# Substitutions in an antibody Fv against a Seven-in-absentia TRAF-like domain

A lone tryptophan, set in a β-strand between an isoleucine and a glutamine, marks the site considered here. It belongs to the target, a Seven-in-absentia protein TRAF-like domain-containing protein from flowering plants (Mesangiospermae). All structures and binding effects described here are computed predictions, not experimental findings.

Target sequence: MVFNCFGRQFCLHFEAFQLGMAPSYMAFLRFMGDDNEAKKFSYSLEVGGNGRKLIWQGIPRSIRDGHRKVRDSQDGAGLIIQRSLALYFSGGYRQELKLRVTGRILKEE

Starting Fv: VH: QITLKESGPTLVKPTQTLTLTCTVSGFSHPLLMVHWIRQPPGKALEWLGVILFDDTKSYNAAFMSRLTITKDNSKNQVVLTMNNMDPVDTATYYCARARWSHNPPHYWGQGTLVTVSS VL: DIQMTQSPSSLSASVGDRVTITCKASQDVFFGLAWYQQKPGKAPKLLIFDATKRNTGVPDRFSGSGYGTDFTFTISSLQPEDIATYFCQQNFFTTSTFGQGTKLEIK

Folding the sequences together gives this model.
Amino acid sequence: MVFNCFGRQFCLHFEAFQLGMAPSYMAFLRFMGDDNEAKKFSYSLEVGGNGRKLIWQGIPRSIRDGHRKVRDSQDGAGLIIQRSLALYFSGGYRQELKLRVTGRILKEE
Amino acid sequence: QITLKESGPTLVKPTQTLTLTCTVSGFSHPLLMVHWIRQPPGKALEWLGVILFDDTKSYNAAFMSRLTITKDNSKNQVVLTMNNMDPVDTATYYCARARWSHNPPHYWGQGTLVTVSS
Amino acid sequence: DIQMTQSPSSLSASVGDRVTITCKASQDVFFGLAWYQQKPGKAPKLLIFDATKRNTGVPDRFSGSGYGTDFTFTISSLQPEDIATYFCQQNFFTTSTFGQGTKLEIK
């Protein structure tokens, strides 16, 4: 999904992966520009349900950043949600995953 | 190399308000976010709260009524204010920062001992 | 409000021993558990995050396991420099809670 903010374009990614033995999802924002420009922005993502929530904040990843995935780095790449937690936020033992992720983009000047 | 340093008074009288400042330096991007944690002498760590880079705040329910965390991005400073201090609030106060907002604190200040006299 | 209960509150062991410390959460914290080492007069040092992941620069004799409410921290072969107090911390939700600590001494 693409967002237009501050005259720039951002893309929200939602990717499935295996974290150890746990199936997981990662949500993160990519920026249509280089690394130096990306550092001028920050964003937060929030997911929750059943009276609980998880918040992640970071710098959007440049679209030109082909280096290091979240699994290869301790720098953090996005909001990581294990599948069991995603089902909990979706209303318990549902077979279909339904998540509402909300967020904000900030420009630092 | 990110560093944090707590500054403020080391002695406070009962009922007074404590104000501590955390100064963050060595930091290459504009995200200022800080946890406050305290430790009474010889006792466990107590998480007090956090302020995130978008000013979102979260507080330990036990301290929420008398605790305020604010920040000044232009000075790279985060300020802890705690009202109505009592001798039981005597502790070493730390500011700390996670690598990312929902990660646990990784970078810690050296701490500052605050004594609340009788 | 989530409570973290550590066991034991103190222990003594010999160099080379396997040491195990447990932490129990009052409700499900999923993988959101960290372990810290604190030496006297120093700030805590993050050893383990996300229940099982070693922080940068942490020796591989330190490990963590668990998910949900029951977590274990292990030192596979105790070294003299491992004398410290160890804390668990849940940090999965918007608030956080530390365990009461485990004081580790060497015989």

Numbering is sequential along each chain, without an antibody scheme. Binder residues carry the prefix VH or VL, and unprefixed residues belong to the target. Each variant is compared with the parent sequence, the best design up to that point. The starting Fv has no reliably modelled position on the target.

## VH L31Y/R99N

VH L31Y/R99N is predicted to impair binding. It adds an aromatic ring to CDR-H1 and removes a positive charge from CDR-H3. Neither Fv can be placed with confidence, so contacts offer no explanation.

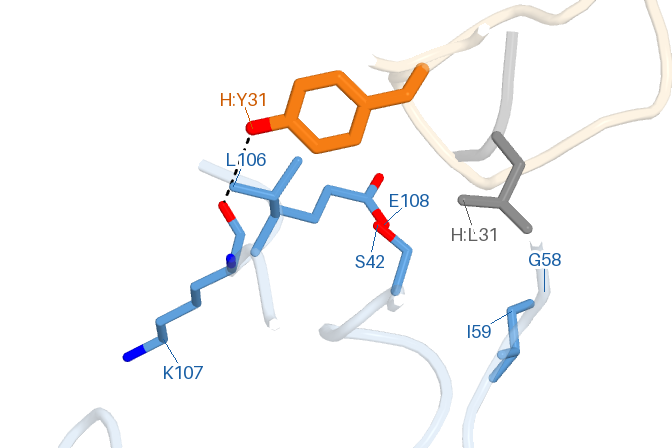
VH L31Y near target S42, I59 and E108, with the old side chain gray, the new one orange and target residues blue. Only one of the repeated predictions is pictured each time, with dashes for its possible hydrogen bonds; a bond that most other predictions lack is treated as absent in the text.

## VH F53L

With VH F53L, predicted binding is improved, and the variant becomes the parent sequence. The Fv now takes a defined position, with this CDR-H2 leucine against E108. A smaller, more flexible hydrophobic side chain may fit here more easily than a ring.

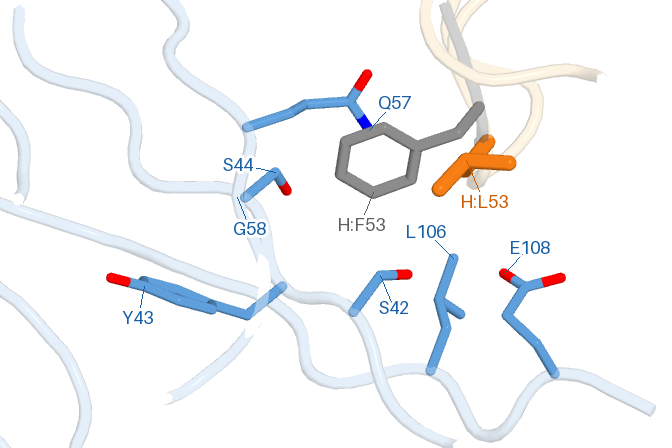
VH F53L with target Q57, L106 and E108.

## VH W100P/VL F93L

VH W100P/VL F93L is predicted to be severely damaging. In the parent sequence, the CDR-H3 tryptophan covers G58 and I59, while the CDR-L3 phenylalanine lies against R52, L85 and F89. The variant has no dependable placement, plausibly because two broad packing surfaces shrink at once.

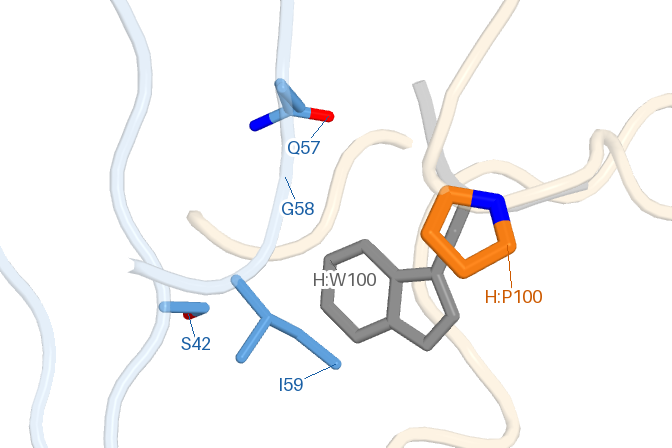
VH W100P beside target G58 and I59.

## VH S101H/VL T94Y

VH S101H/VL T94Y is computed to be strongly unfavorable. The CDR-H3 serine rests on W56, and the CDR-L3 threonine on K53 and I55. With rings in their place the docking becomes uncertain, suggesting limited room along this target strand.

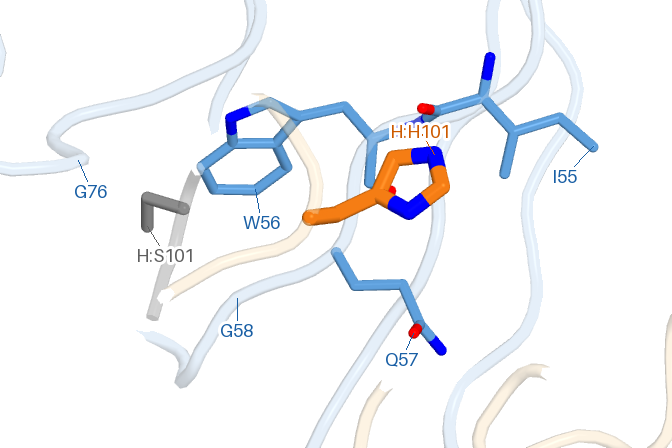
VH S101H laid onto the parent sequence's pose, near target W56 and Q57.

## VH L52Q/VL F49R

Predicted binding is greatly reduced by VH L52Q/VL F49R. The CDR-H2 leucine contacts I55 and Q57, whereas the framework phenylalanine only grazes Q74. Both become polar and the complex loses its defined arrangement, but either substitution could be responsible.

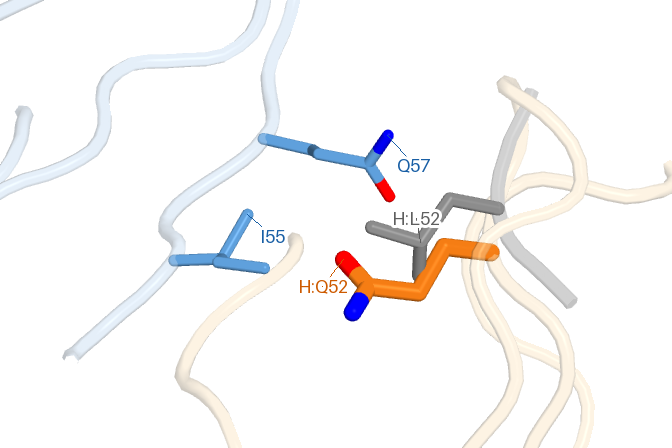
VH L52Q beside target I55 and Q57.

## VH S101G/VL F93L

VH S101G/VL F93L is predicted to impair binding severely. It removes the serine side chain beside W56 and the ring that meets R52, L85 and F89. No reliable complex remains to show which loss matters.

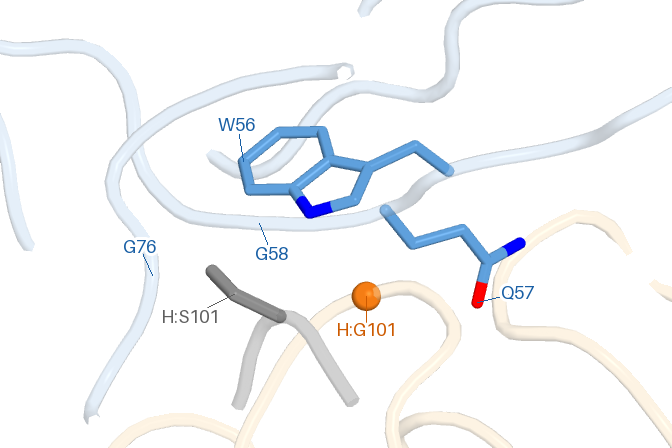
VH S101G near target W56, Q57 and G76.

## VH L52Q/S101G

VH L52Q/S101G is predicted to be advantageous, and both substitutions are carried forward. VH G101 exchanges the serine's packing on W56 for a main-chain hydrogen bond with the Q57 backbone, perhaps because glycine permits a closer approach. VH Q52 only brushes I55 and Q57, VH H29 loses its hydrogen bond to the K39 backbone, and VL F31 leaves Q82.

Neither substitution is isolated. Their joint result does suggest that VL F49R and VL F93L are the liabilities in the two preceding variants.

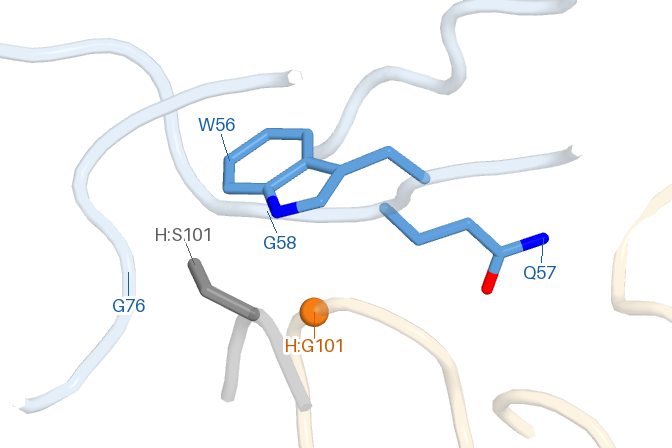
VH S101G with target W56, Q57 and G58.

## VH G101E

VH G101E is computed to be highly unfavorable. The parent sequence's backbone pairing with Q57 gives way to an unresolved complex. This single change suggests that glutamate's bulk, charge or more restricted backbone suits the position poorly.

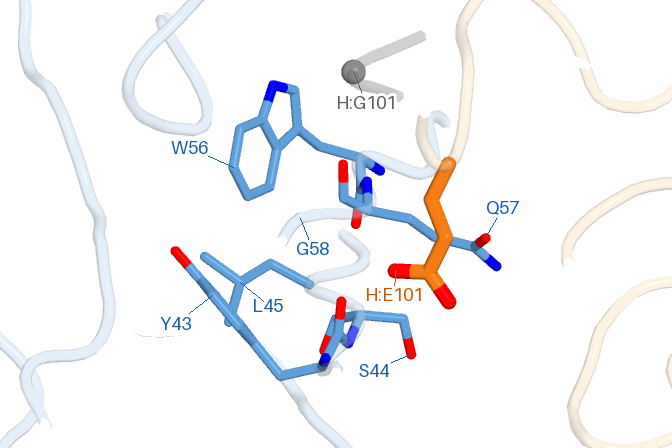
VH G101E laid onto the parent sequence's pose, near target W56, Q57 and G58.

## VH W100S

With VH W100S, predicted binding is reduced. The indole spans S42, Q57, G58 and I59, whereas serine offers a hydrogen bond to the D75 backbone. VH S28 gains packing on K39, and VH H29 on F41 and S42, but these apparently cannot replace the broad ring.

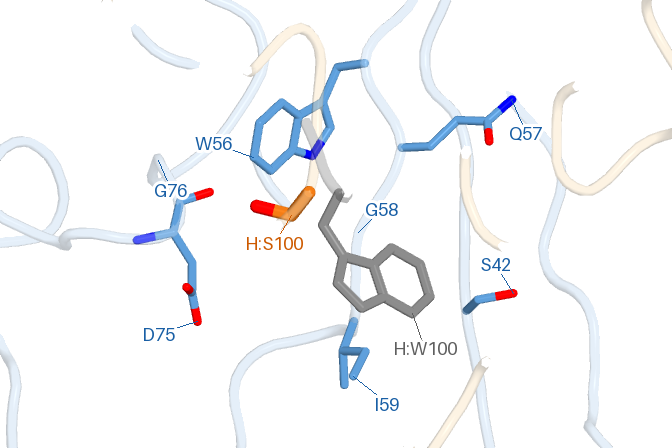
VH W100S among target S42, G58, I59 and D75.

## VH W100P/VL F93L

On the current parent sequence, VH W100P/VL F93L is predicted to be highly damaging. The tryptophan over S42 and Q57 to I59 is lost along with the phenylalanine against R52, Y88 and F89. The Fv again finds no settled position.

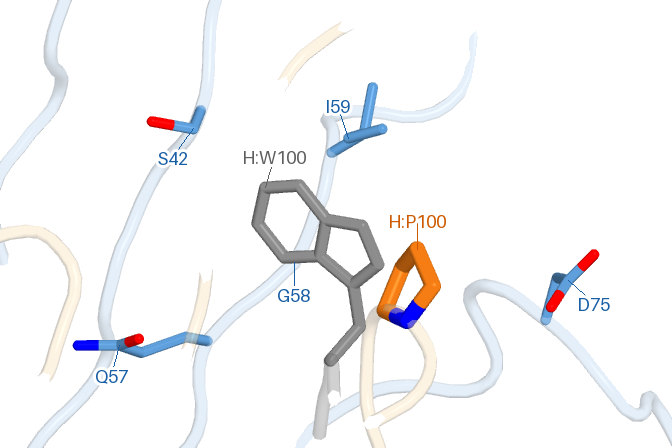
VH W100P near target S42, Q57 and I59.

## VL F93A/T94Y

VL F93A/T94Y sharply reduces predicted binding. Alanine makes no lasting contact where phenylalanine reaches R52, Y88 and F89. Tyrosine keeps the threonine's contact with K53 but not I55. Although VL F92 now meets R52, CDR-L3 seems less able to bridge the target's strand and helix.

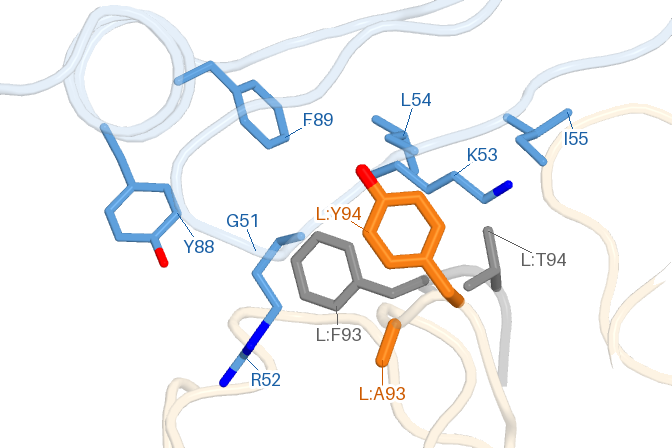
VL F93A/T94Y with target R52, K53, I55, Y88 and F89.

## VH N103E/VL F30P

VH N103E/VL F30P is computed to be very unfavorable. The CDR-H3 asparagine only skims I55 and Q57, while the CDR-L1 phenylalanine lies on helical S84, L85 and Y88. The variant cannot be placed reliably. Lost helix packing is a plausible cause, though the new charge may contribute.

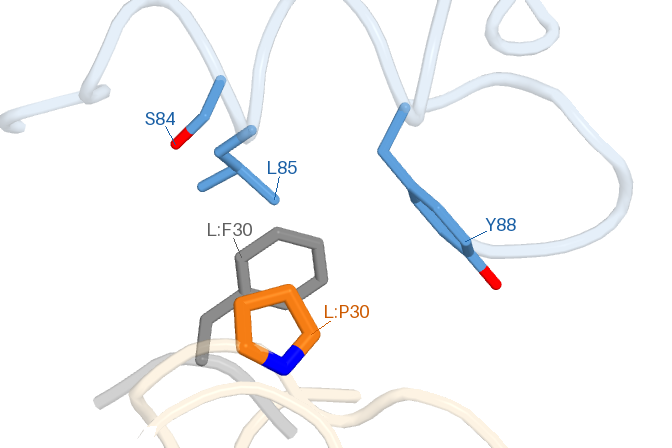
VL F30P beside target S84, L85 and Y88.

## VH M33Q/Q52Y

VH M33Q/Q52Y is predicted to improve binding and becomes the parent sequence. The tyrosine settles against I55 and Q57, which glutamine scarcely reaches, while VH position 33 in CDR-H1 stays marginal to Q57. The backbones of VH L32 and VH L53 gain hydrogen bonds to Q57, and that of VH D54 to R104, although VH R99 loses its salt bridge with D75.

The ring may seat the neighbouring loops on the strand, but its effect cannot be separated from that of VH M33Q.

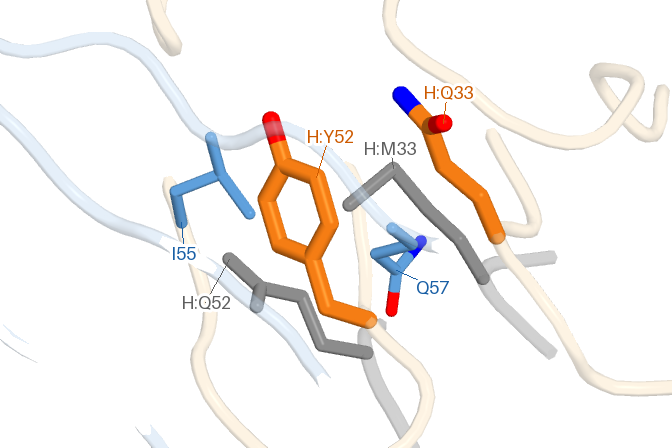
VH M33Q/Q52Y with target I55 and Q57.

## VH D54I

VH D54I is predicted to be tolerated, with binding essentially unchanged, and is not retained. The CDR-H2 aspartate's salt bridge and backbone hydrogen bond with R104 disappear, while isoleucine keeps the packing on R104 and L106 and adds S44. Nonpolar contact appears to compensate, even though VL D1 loses its salt bridge to R52 and VL T94 leaves L54.

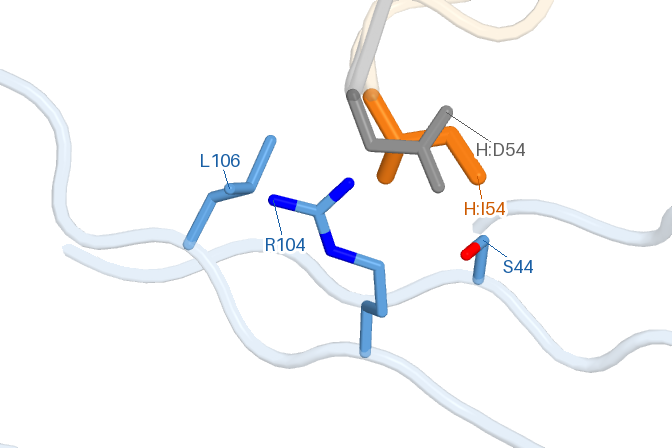
VH D54I beside target S44, R104 and L106.

## VH W100P/VL F93G

VH W100P/VL F93G is computed to be unfavorable. In place of the two rings' broad contacts, proline only grazes Q57, G58 and G76, and glycine K53 and L54. VH H29 gains contacts with K39 and I59, and VL D28 with R52, but apparently too little to offset the lost packing.

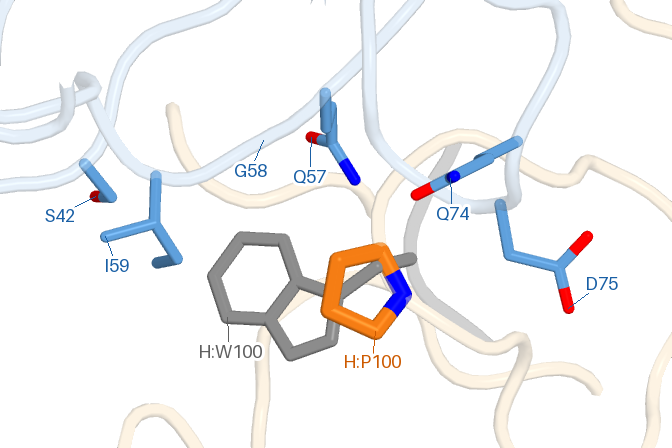
VH W100P near target Q57, G58 and I59.

## VH D54W/G101T

Predicted binding is much reduced by VH D54W/G101T. Tryptophan gives up the R104 salt bridge but hydrogen-bonds to S42 and spreads over Y43, S44 and R104 to L106. Threonine contacts I55 and W56 and bonds to the Q57 backbone, though without glycine's main-chain pairing. VH L32 loses its bond to Q57 and VH T56 leaves I55, so the added bulk may displace neighbouring residues.

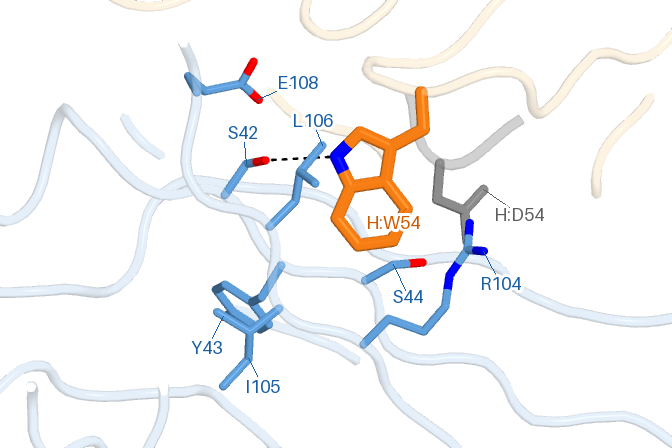
VH D54W among target S42, S44, R104 and L106.

## VH H29E/G101F

VH H29E/G101F is predicted to be strongly damaging. The CDR-H1 histidine hydrogen-bonds to E108, whereas glutamate makes no steady contact, possibly through charge repulsion. Phenylalanine keeps the backbone pairing with Q57 and adds packing on W56, G58, D75 and G76. However, VH L32 loses its bond to Q57, VH D54 its salt bridge and VH H102 its contact with L54, consistent with shifted loops.

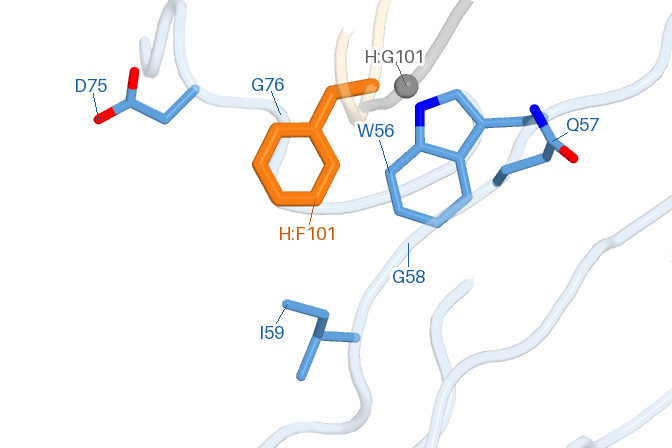
VH G101F with target W56, Q57, D75 and G76.

## VH G101K/N103R

VH G101K/N103R is predicted to impair binding. Lysine lies along W56, D75 and G76 and bonds to the G76 backbone, but the pairing with Q57 is lost. Arginine merely trades the asparagine's glancing contact with D75 for one with L54. Neither new charge forms a salt bridge, and both VH H102 and VL T94 leave L54, which may outweigh the gains.

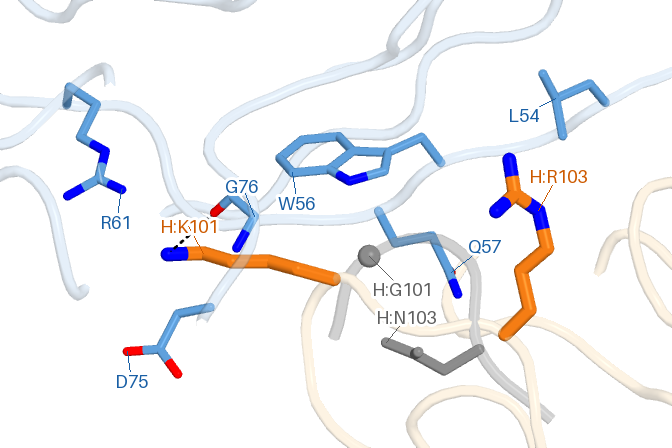
VH G101K/N103R near target L54, W56, D75 and G76.

## The resulting Fv

The best design overall is VH M33Q/L52Y/F53L/S101G, with VL unchanged. Its predicted binding is greatly improved over the starting Fv, and its interface is modelled with moderate confidence.

Final sequence: VH: QITLKESGPTLVKPTQTLTLTCTVSGFSHPLLQVHWIRQPPGKALEWLGVIYLDDTKSYNAAFMSRLTITKDNSKNQVVLTMNNMDPVDTATYYCARARWGHNPPHYWGQGTLVTVSS VL: DIQMTQSPSSLSASVGDRVTITCKASQDVFFGLAWYQQKPGKAPKLLIFDATKRNTGVPDRFSGSGYGTDFTFTISSLQPEDIATYFCQQNFFTTSTFGQGTKLEIK

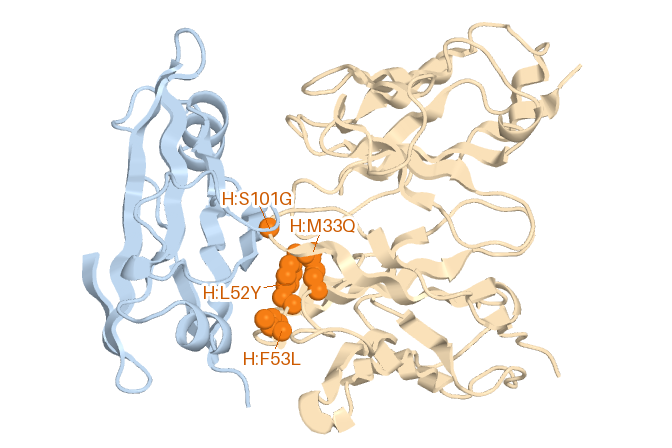
The final complex, with the target pale blue, the binder pale orange and side chains that differ from the start as orange spheres.

## What the target asks of a binder

The predictions favor a binder that follows the strand from R52 to G58 closely, with backbone pairing from VH G101 to Q57 and from VL T94 to K53. Glycine appears best suited to VH position 101. Every variant with a residue larger than serine there is computed to be unfavorable, even when it adds contacts, although only glutamate is tested alone.

Aromatic side chains flank this pairing: VH W100 over G58 and I59, VH Y52 on I55 and Q57, VL F93 between R52 and the helix at Y88 and F89, and VL F30 on the same helix. Of these, only VH W100 is supported by a single substitution. Leucine is preferred to phenylalanine at VH position 53, while VH position 54 accepts aspartate or isoleucine against R104 and L106.

The predictions argue against shrinking the aromatic anchors or crowding the strand. On the weaker evidence of paired substitutions, they also disfavor tyrosine at VL position 94, arginine at VL position 49 and an acidic residue facing E108.